# Side chains at the interface of a minibinder and FlhE

The target is the flagellar protein FlhE from an unclassified Escherichia.

Target sequence: MKAIKTALLLLTLHSSLCLASAGSWSQQSSGGTLTTGEELLVGRVLHAPITVPHNAPVKYITWKINLLTPAPQGLEINLCSTTWCQPLPALAGHLAPARHLSAGGVFHFIYNVRYKGQLIPAMTVVKNQLTIGYGSQS

Starting binder sequence: EFEVQRLSPGVFRVRVIGVTDDVDFAEVRRALLRDLRRAVDESDDDDEDPEEQLRDVYSALNQVLAYLRWRARRRRQ

Predicted complex (target, then binder):
């Protein structure tokens, strides 16, 4: 009889493992080269894992962008989903969004340089890395 | 009108020509889709799955359109 009571306690401990709905995901993608300002460089799609709830709120965005050469003046970096774009103020950083952003679905880095003319040197994005931390939507 | 180049699988360079304040975004979408598909068709990447190429086109299309709409709203503020 005492062994049955011990087994029941172990079963109740397992039920608490199902409450973790917050989390994070990380992806990286390749970039490309811009030779002229006022063109868009559209990075390869980044997929949130399908286990991420579509409307889970983004708690933080962490990113790192590797350029081959120093960032040109006028570089604009945006992380976009189908429903929102978030300006990123630097080549690497961590921010908490000021409003609700959805953490699921697909994302792209989109680059633009606000400069009319040829970029000298050309801007080459070697790699872009993304981490999205998201909260519970339960 | 757009000039579009595929730089590598799923990576595009897009030059936006003449898309300004009063543009019909339905027409922009059609033009951009056509130019994205042409850029993929002109690439000689023989190892890439055609269905994945098409998904890359539609993903890039939808994101560039969302970005252009978002950017247009910010410039009107």
């Amino acid at each position: 009889m005492k062994a049955i009571k011990t087994a029941l306690l172990l079963l109740t401990l397992h039920s608490s493992l199902c409450l973790a709905s917050a989390g994070s995901w990380s992806q990286q993608s390749s970039g490309g080269t811009l030779t002229t300002g006022e063109e868009l460089l559209v990075g390869r799609v980044l997929h949130a894992p399908i286990t991420v709830p579509h409307n889970a709120p983004v708690k933080y965005i962490t990113w790192k962008i590797n350029l081959l050469t120093p960032a040109p003046q006028g570089l604009e970096i945006n992380l976009c989903s189908t429903t929102w774009c978030q300006p990123l103020p630097a080549l690497a950083g961590h921010l908490a969004p000021a409003r609700h952003l959805s953490a699921g679905g697909v994302f792209h880095f989109i680059y633009n340089v606000r400069y009319k003319g040829q970029l000298i040197p050309a801007m080459t994005v070697v790699k872009n890395q993304l981490t999205i931390g998201y909260g519970s939507q339960s | 009108e757009f000039e579009v180049q595929r730089l590598s699988p799923g990576v595009f360079r897009v030059r936006v020509i003449g898309v300004t304040d009063d543009v019909d975004f339905a027409e922009v979408r059609r033009a951009l889709l056509r130019d994205l598909r042409r850029a993929v068709d002109e690439s000689d990447d023989d190892d890439e799955d055609p269905e994945e190429q098409l998904r890359d086109v539609y993903s890039a299309l939808n994101q560039v359109l969302a970005y252009l709409r978002w950017r247009a709203r910010r410039r009107r503020q």

Everything said here about binding, structures and outcomes alike, is computed rather than measured.

## The first two strands

What does L7K, a lysine for a leucine in the binder's first strand, do to the starting design?

Result: The variant underperforms by a wide margin in silico. Leu7 rests against the target's Gly32, whereas lysine only grazes Thr33, and the binder's Arg13 loses its packing against target Leu34. A charged side chain may be a poor replacement for this nonpolar contact.

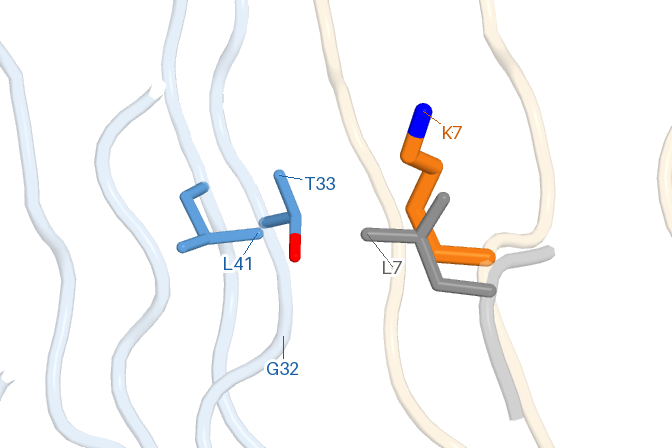
L7K, with the old side chain in gray, the new one in orange, and target residues Gly32, Thr33 and Leu41 in blue. Each close-up shows one of several predicted models, with close polar atoms joined by dashes; some don't hold up in repeat predictions, and the text doesn't count them.

How does arginine fare at the same position, as L7R?

Result: It also underperforms severely. Arg7 trades the contact with target Gly32 for a hydrogen bond to the Thr33 backbone. Together, the two substitutions suggest that long, positive side chains suit this spot less well than leucine, even when they find a polar partner.

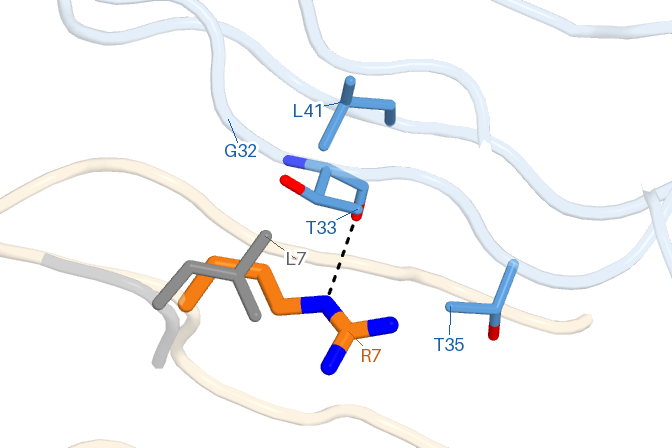
L7R beside target residues Gly32, Thr33, Thr35 and Leu41.

What happens when R13N puts a short amide in the binder's second strand?

Result: This step underperforms the starting design. Arg13 lies against the target's Leu34 and Glu39 and forms a salt bridge with the latter. Asparagine replaces all this with a hydrogen bond to the backbone of target Leu40, so the cost could come from lost packing, lost charge or both.

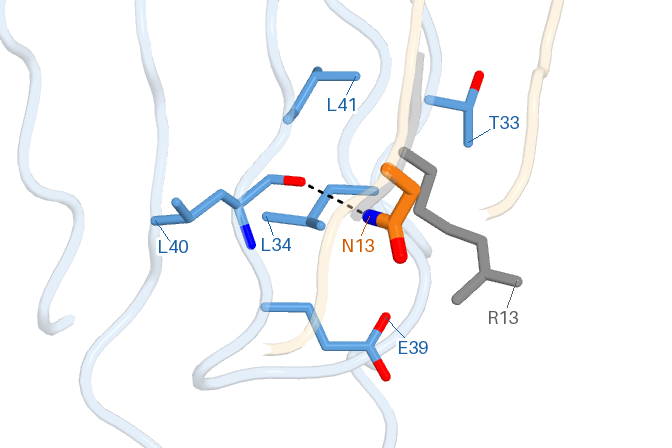
R13N with target residues Leu34, Glu39 and Leu40.

Does it matter if E1G removes the side chain at the start of the binder's first strand?

Result: E1G outperforms the starting design in silico and becomes the parent sequence, on which further substitutions are made. Neither glutamate nor glycine keeps a steady contact with FlhE, so the contacts do not explain the gain.

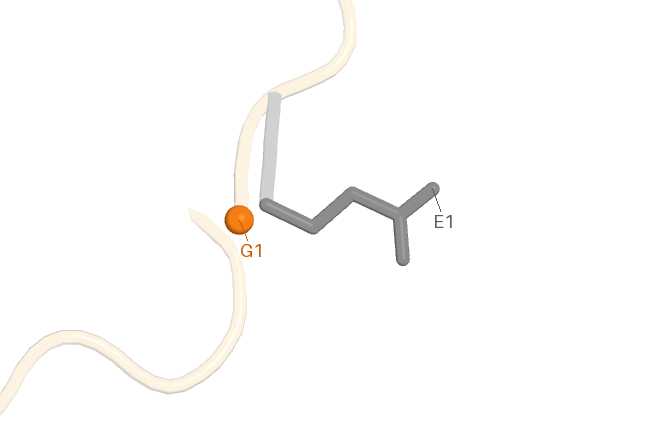
E1G, with no target residue near enough to be drawn.

## The helices

What comes of Q63V, which puts a small, branched side chain in the binder's second helix?

Result: The variant outperforms its parent. Gln63 sits against target Cys80, Ser81 and His108 and hydrogen bonds to the Ser81 backbone. Valine gives up that bond but keeps those neighbors and adds Thr82, while the binder's Val64 comes to rest on target Val42. A compact nonpolar group probably lets the helix seat better. The parent sequence now carries E1G and Q63V.

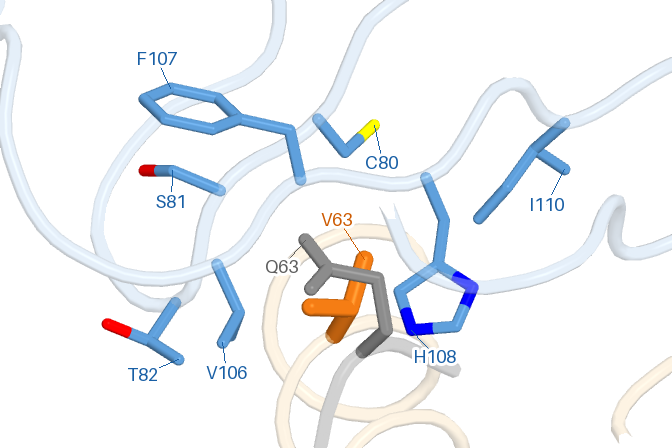
Q63V among target residues Cys80, Ser81, Thr82 and His108.

How does the design respond to D41R, a charge reversal in its first helix?

Result: It performs on a par with the parent sequence, and the substitution is not kept. Neither side chain engages the target consistently, which may be why the charge makes little difference.

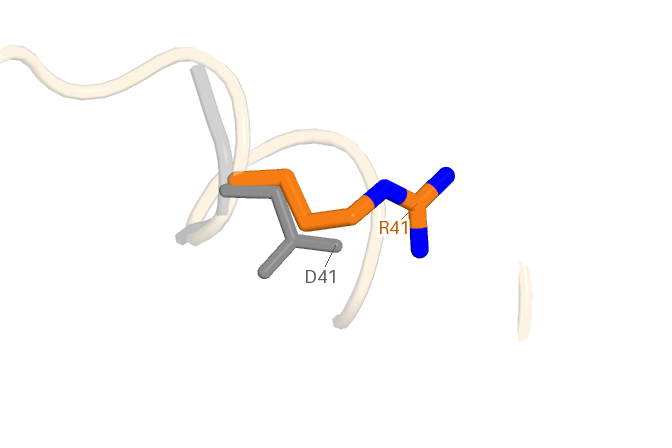
D41R, with no target residue close enough to appear.

What if Y67V replaces an aromatic ring in the binder's second helix with valine?

Result: Y67V underperforms in silico. Tyr67 spans the target's Leu40, Asn78, Cys80, Cys85 and Ile110, of which valine reaches only Ile110. Nearby contacts also rearrange, with binder Val63 gaining target Ile110 and binder Val64 losing target Val42. This broad, largely nonpolar patch appears to need more surface than valine offers.

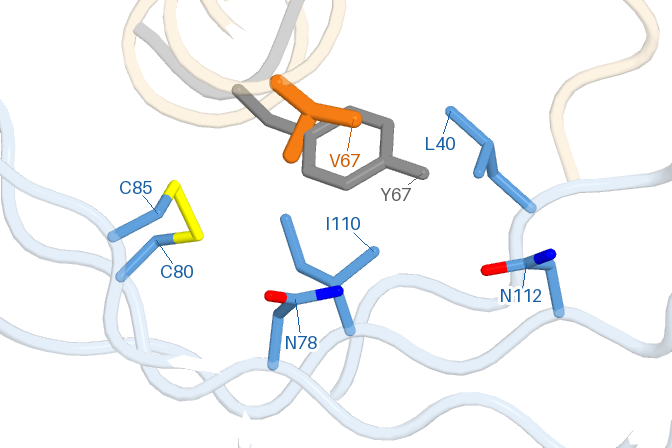
Y67V with target residues Leu40, Asn78, Cys80, Cys85 and Ile110.

## The loop, its flanking strands and the second helix

What is the effect of P9R, in the loop between the binder's first two strands?

Result: The variant roughly matches the parent sequence, which stays as it is. Proline and arginine both hydrogen bond to target Arg44 through their backbone, an interaction that needs no particular side chain. The salt bridges from binder Glu52 and Asp56 to target Arg44 disappear with no evident net cost.

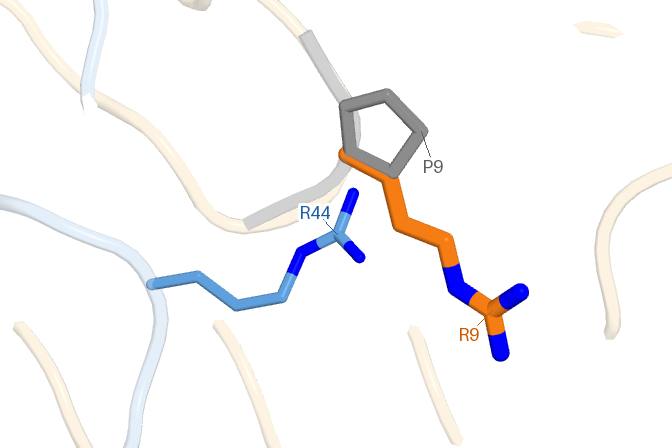
P9R next to the target's Arg44.

Does the extra carbon of V64I change anything in the binder's second helix?

Result: Predicted performance is about the same, and Val64 stays. Both side chains lean on target Val42, and the larger one finds no new partner.

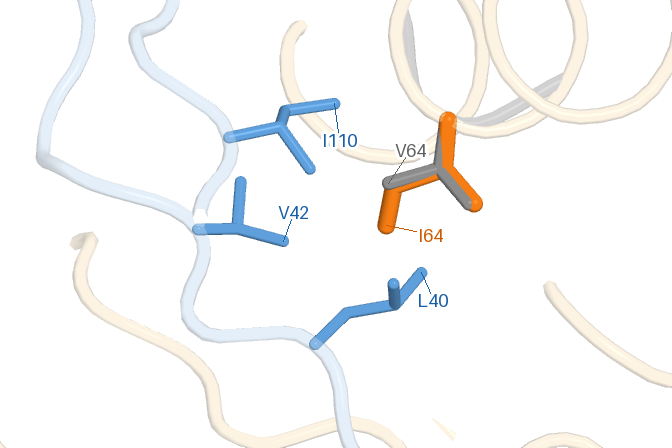
V64I near target residues Leu40, Val42 and Ile110.

What about S8L, a polar-to-nonpolar swap in the binder's first strand?

Result: This step comes out level with the parent sequence and is not carried forward. Leucine, like serine, only brushes target Gly31. The binder's Val11 picks up a contact with target Ser30, to no apparent benefit.

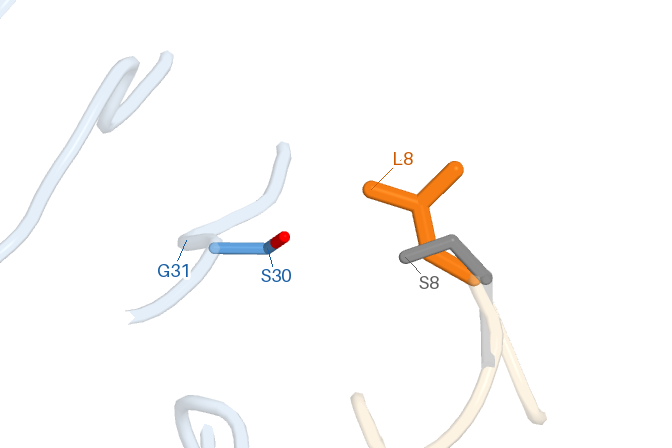
S8L alongside the target's Ser30 and Gly31.

How does R13V, a valine in the binder's second strand, compare with the parent sequence?

Result: The two are comparable in silico, so Arg13 remains. Valine loses the salt bridge but still presses against target Leu34 and Glu39, and binder Leu7 gains contacts with target Gly32 and Thr33. Since asparagine lost the packing at position 13 and underperformed, packing seems to matter more here than charge. Valine's natural preference for strands may also help.

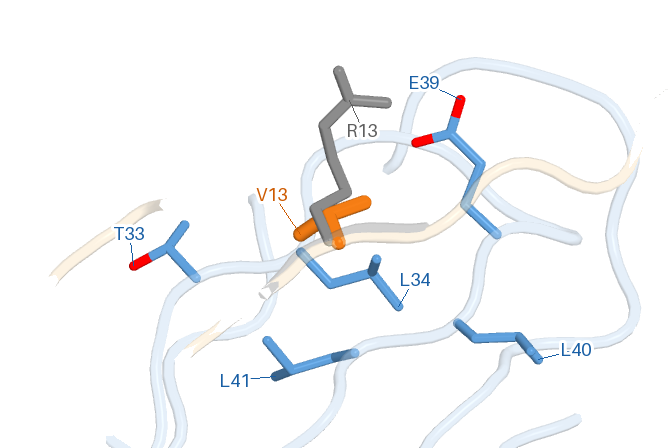
R13V with target residues Thr33, Leu34 and Glu39.

What does N62L do, exchanging an amide for a similarly sized hydrocarbon in the binder's second helix?

Result: It neither outperforms nor underperforms, and is set aside. Leucine turns asparagine's glancing contact with target Thr82 into closer packing, but that alone appears to be worth little.

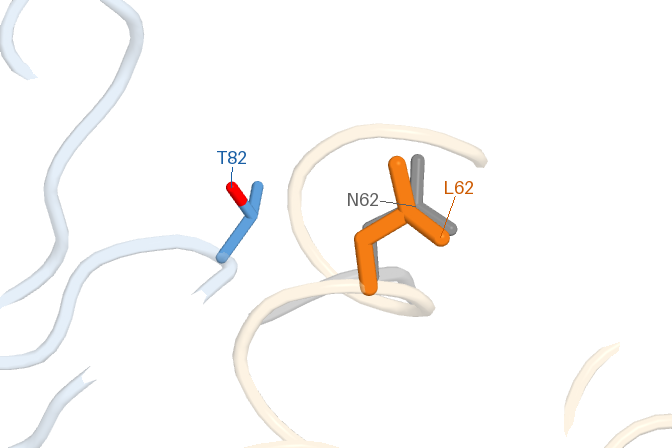
N62L beside the target's Thr82.

What follows when G10D adds an acidic side chain to the binder's loop?

Result: The design underperforms heavily in silico. Gly10 only skims target Val42, Gly43 and Arg44, while aspartate settles against Arg44 and forms a salt bridge. However, that arginine loses its hydrogen bond to the backbone of binder Pro9 and its salt bridge to binder Glu52, and binder Val11 leaves target Gly31. Gains elsewhere, including a salt bridge from binder Arg15 to target Glu39, do not compensate. The loop may depend on glycine's small size or backbone freedom.

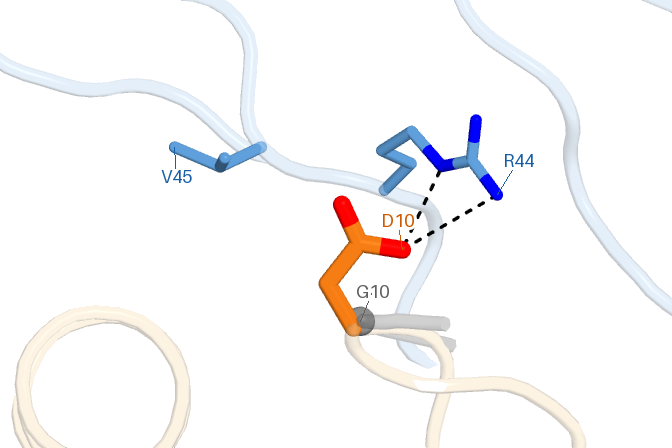
G10D with target residues Arg44 and Val45.

## The helix face and the paired strand

How does W70M fare, with a flexible methionine replacing a bulky ring system in the binder's second helix?

Result: It holds even with the parent sequence without replacing it. Trp70 covers target Asn78, Cys85 and Pro87, while methionine retains only Cys85. Among other shifts, binder Asn62 gains packing against target Thr82. The full reach of tryptophan seems dispensable.

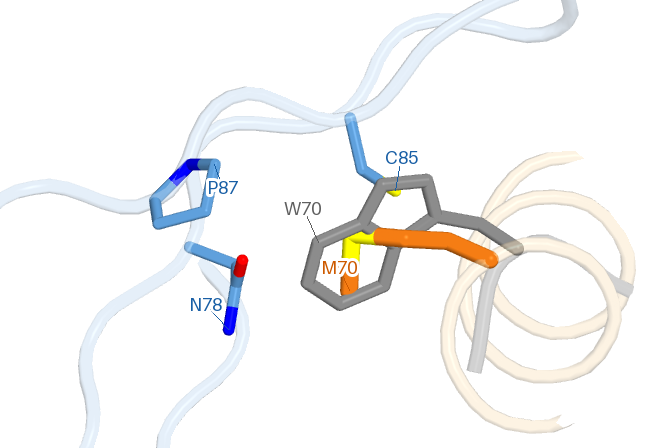
W70M with target residues Asn78, Cys85 and Pro87.

Does the hydroxyl added by F12Y make a difference in the binder's second strand?

Result: The outcome is essentially unchanged, and Phe12 is retained. Either residue makes a main-chain hydrogen bond with the backbone of target Val42, the kind of link that pairs strands, and the hydroxyl leaves it intact.

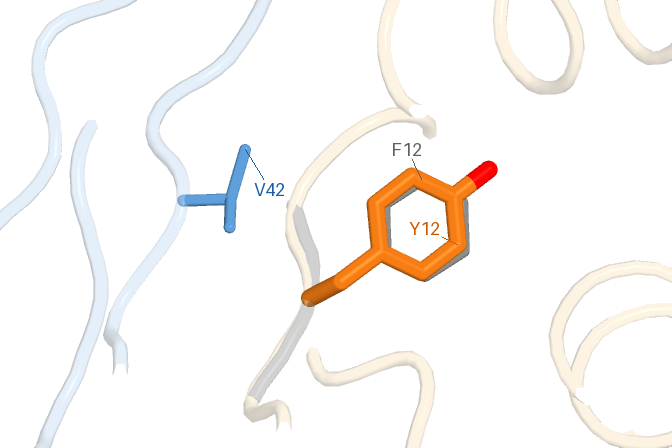
F12Y next to the target's Val42.

What happens with W70Q, a polar amide in the binder's second helix?

Result: Glutamine performs much like tryptophan in silico and is not adopted. It gives up target Asn78 and Pro87 but stays against Cys85 and hydrogen bonds to that residue's backbone. This again suggests that the position does not require an aromatic ring.

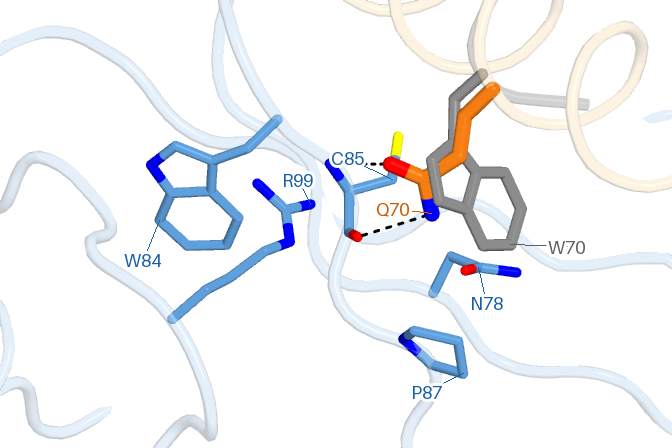
W70Q among target residues Asn78, Trp84, Cys85 and Pro87.

What does V63Y bring, placing an aromatic side chain in the same helix?

Result: The variant underperforms the parent sequence by a large margin. Tyrosine keeps valine's target partners, Cys80, Ser81, Thr82 and His108, and adds Val106, Phe107 and a hydrogen bond to the Val106 backbone. Yet the binder's Asp56, Ser59 and Val64 lose contacts with the target's Arg44, Val45 and Val42, respectively. Similar losses are tolerated in other steps, so they are unlikely to be the whole explanation. With valine ahead of both glutamine and tyrosine, the site probably favors a compact side chain.

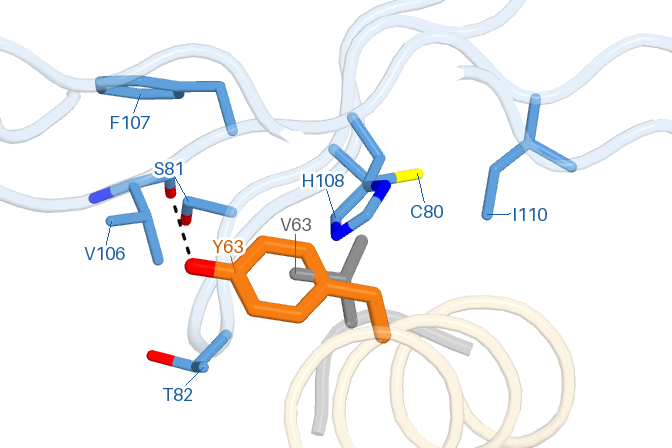
V63Y with target residues Cys80, Ser81, Thr82, Val106, Phe107 and His108.

How does the binder's second helix take a positive charge, introduced by W70R?

Result: There is no clear change in silico, and Trp70 stays. Of tryptophan's target contacts, arginine keeps only Pro87, and it lies near the like charge of target Arg99. Any repulsion appears small or offset. As with methionine and glutamine here, binder Asn62 gains a contact with target Thr82.

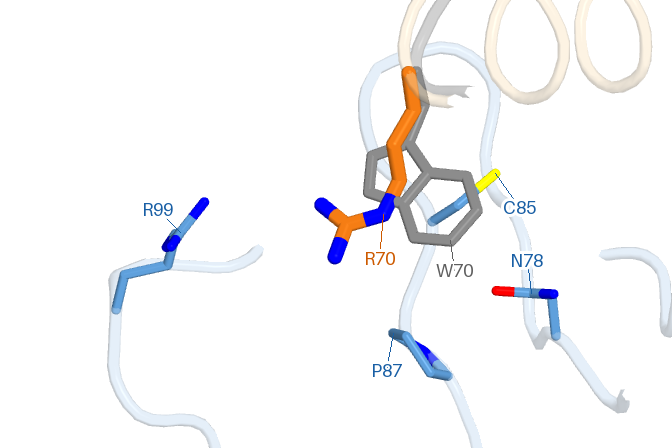
W70R near target residues Asn78, Cys85, Pro87 and Arg99.

And what does arginine do in the binder's second strand, as V14R?

Result: This substitution underperforms drastically and is dropped. Val14 pairs its backbone with that of target Leu40, whereas arginine loses this hydrogen bond and lies against target Val42. The binder shifts on FlhE: its Pro9 and Val11 lose their hold on target Arg44, while its Asp56 makes new contacts with target Arg44 and Val45. The long, charged side chain probably cannot fit without disturbing the strand pairing.

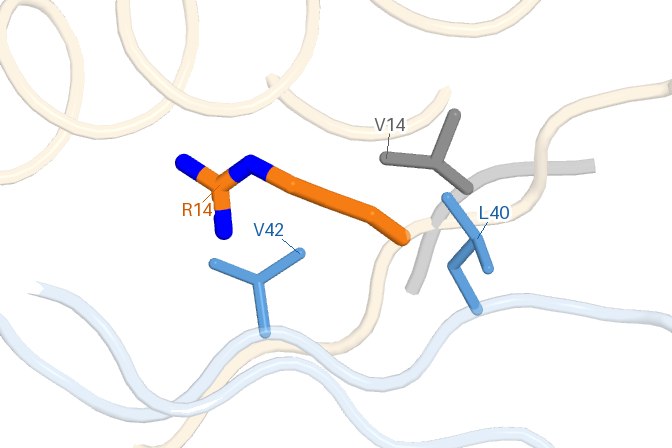
V14R with target residues Leu40 and Val42.

## The whole interface

The best design of the series carries E1G and Q63V, and it far outperforms the starting design in silico.

Final binder sequence: GFEVQRLSPGVFRVRVIGVTDDVDFAEVRRALLRDLRRAVDESDDDDEDPEEQLRDVYSALNVVLAYLRWRARRRRQ

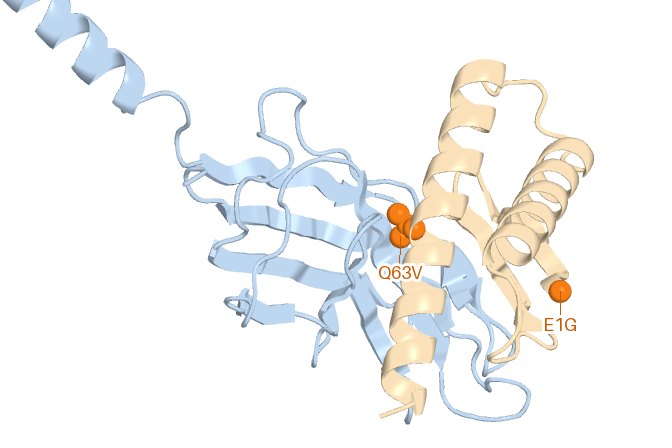
The final complex, with the target in pale blue, the binder in pale orange and the side chains that differ from the start as orange spheres.

The predictions favor a binder that meets FlhE with both a strand and a helix. On the strand, binder positions 12 and 14 pair with the backbone of target Val42 and Leu40. Position 12 accepts phenylalanine or tyrosine, while position 14 does far better with valine than arginine. Position 13 seems to need a side chain that packs against target Leu34 and Glu39, with or without a salt bridge. Nearby in the binder, leucine is favored at position 7 and glycine at position 10.

On the helix, the predictions favor a compact nonpolar residue at position 63, facing target Cys80, Ser81, Thr82 and His108. They also favor a broad ring such as tyrosine at position 67, spanning target Leu40, Asn78, Cys80, Cys85 and Ile110. Binder position 70 accepts varied chemistry, and positions 8, 9, 41, 62 and 64 tolerate the substitutions tried.

The binder changes to avoid are long positive side chains at 7 and 14, aspartate at 10, asparagine at 13, a bulky ring at 63 and a small residue at 67. Several of these create a new hydrogen bond or salt bridge and still underperform, so an added contact is best judged by how the rest of the modelled interface responds.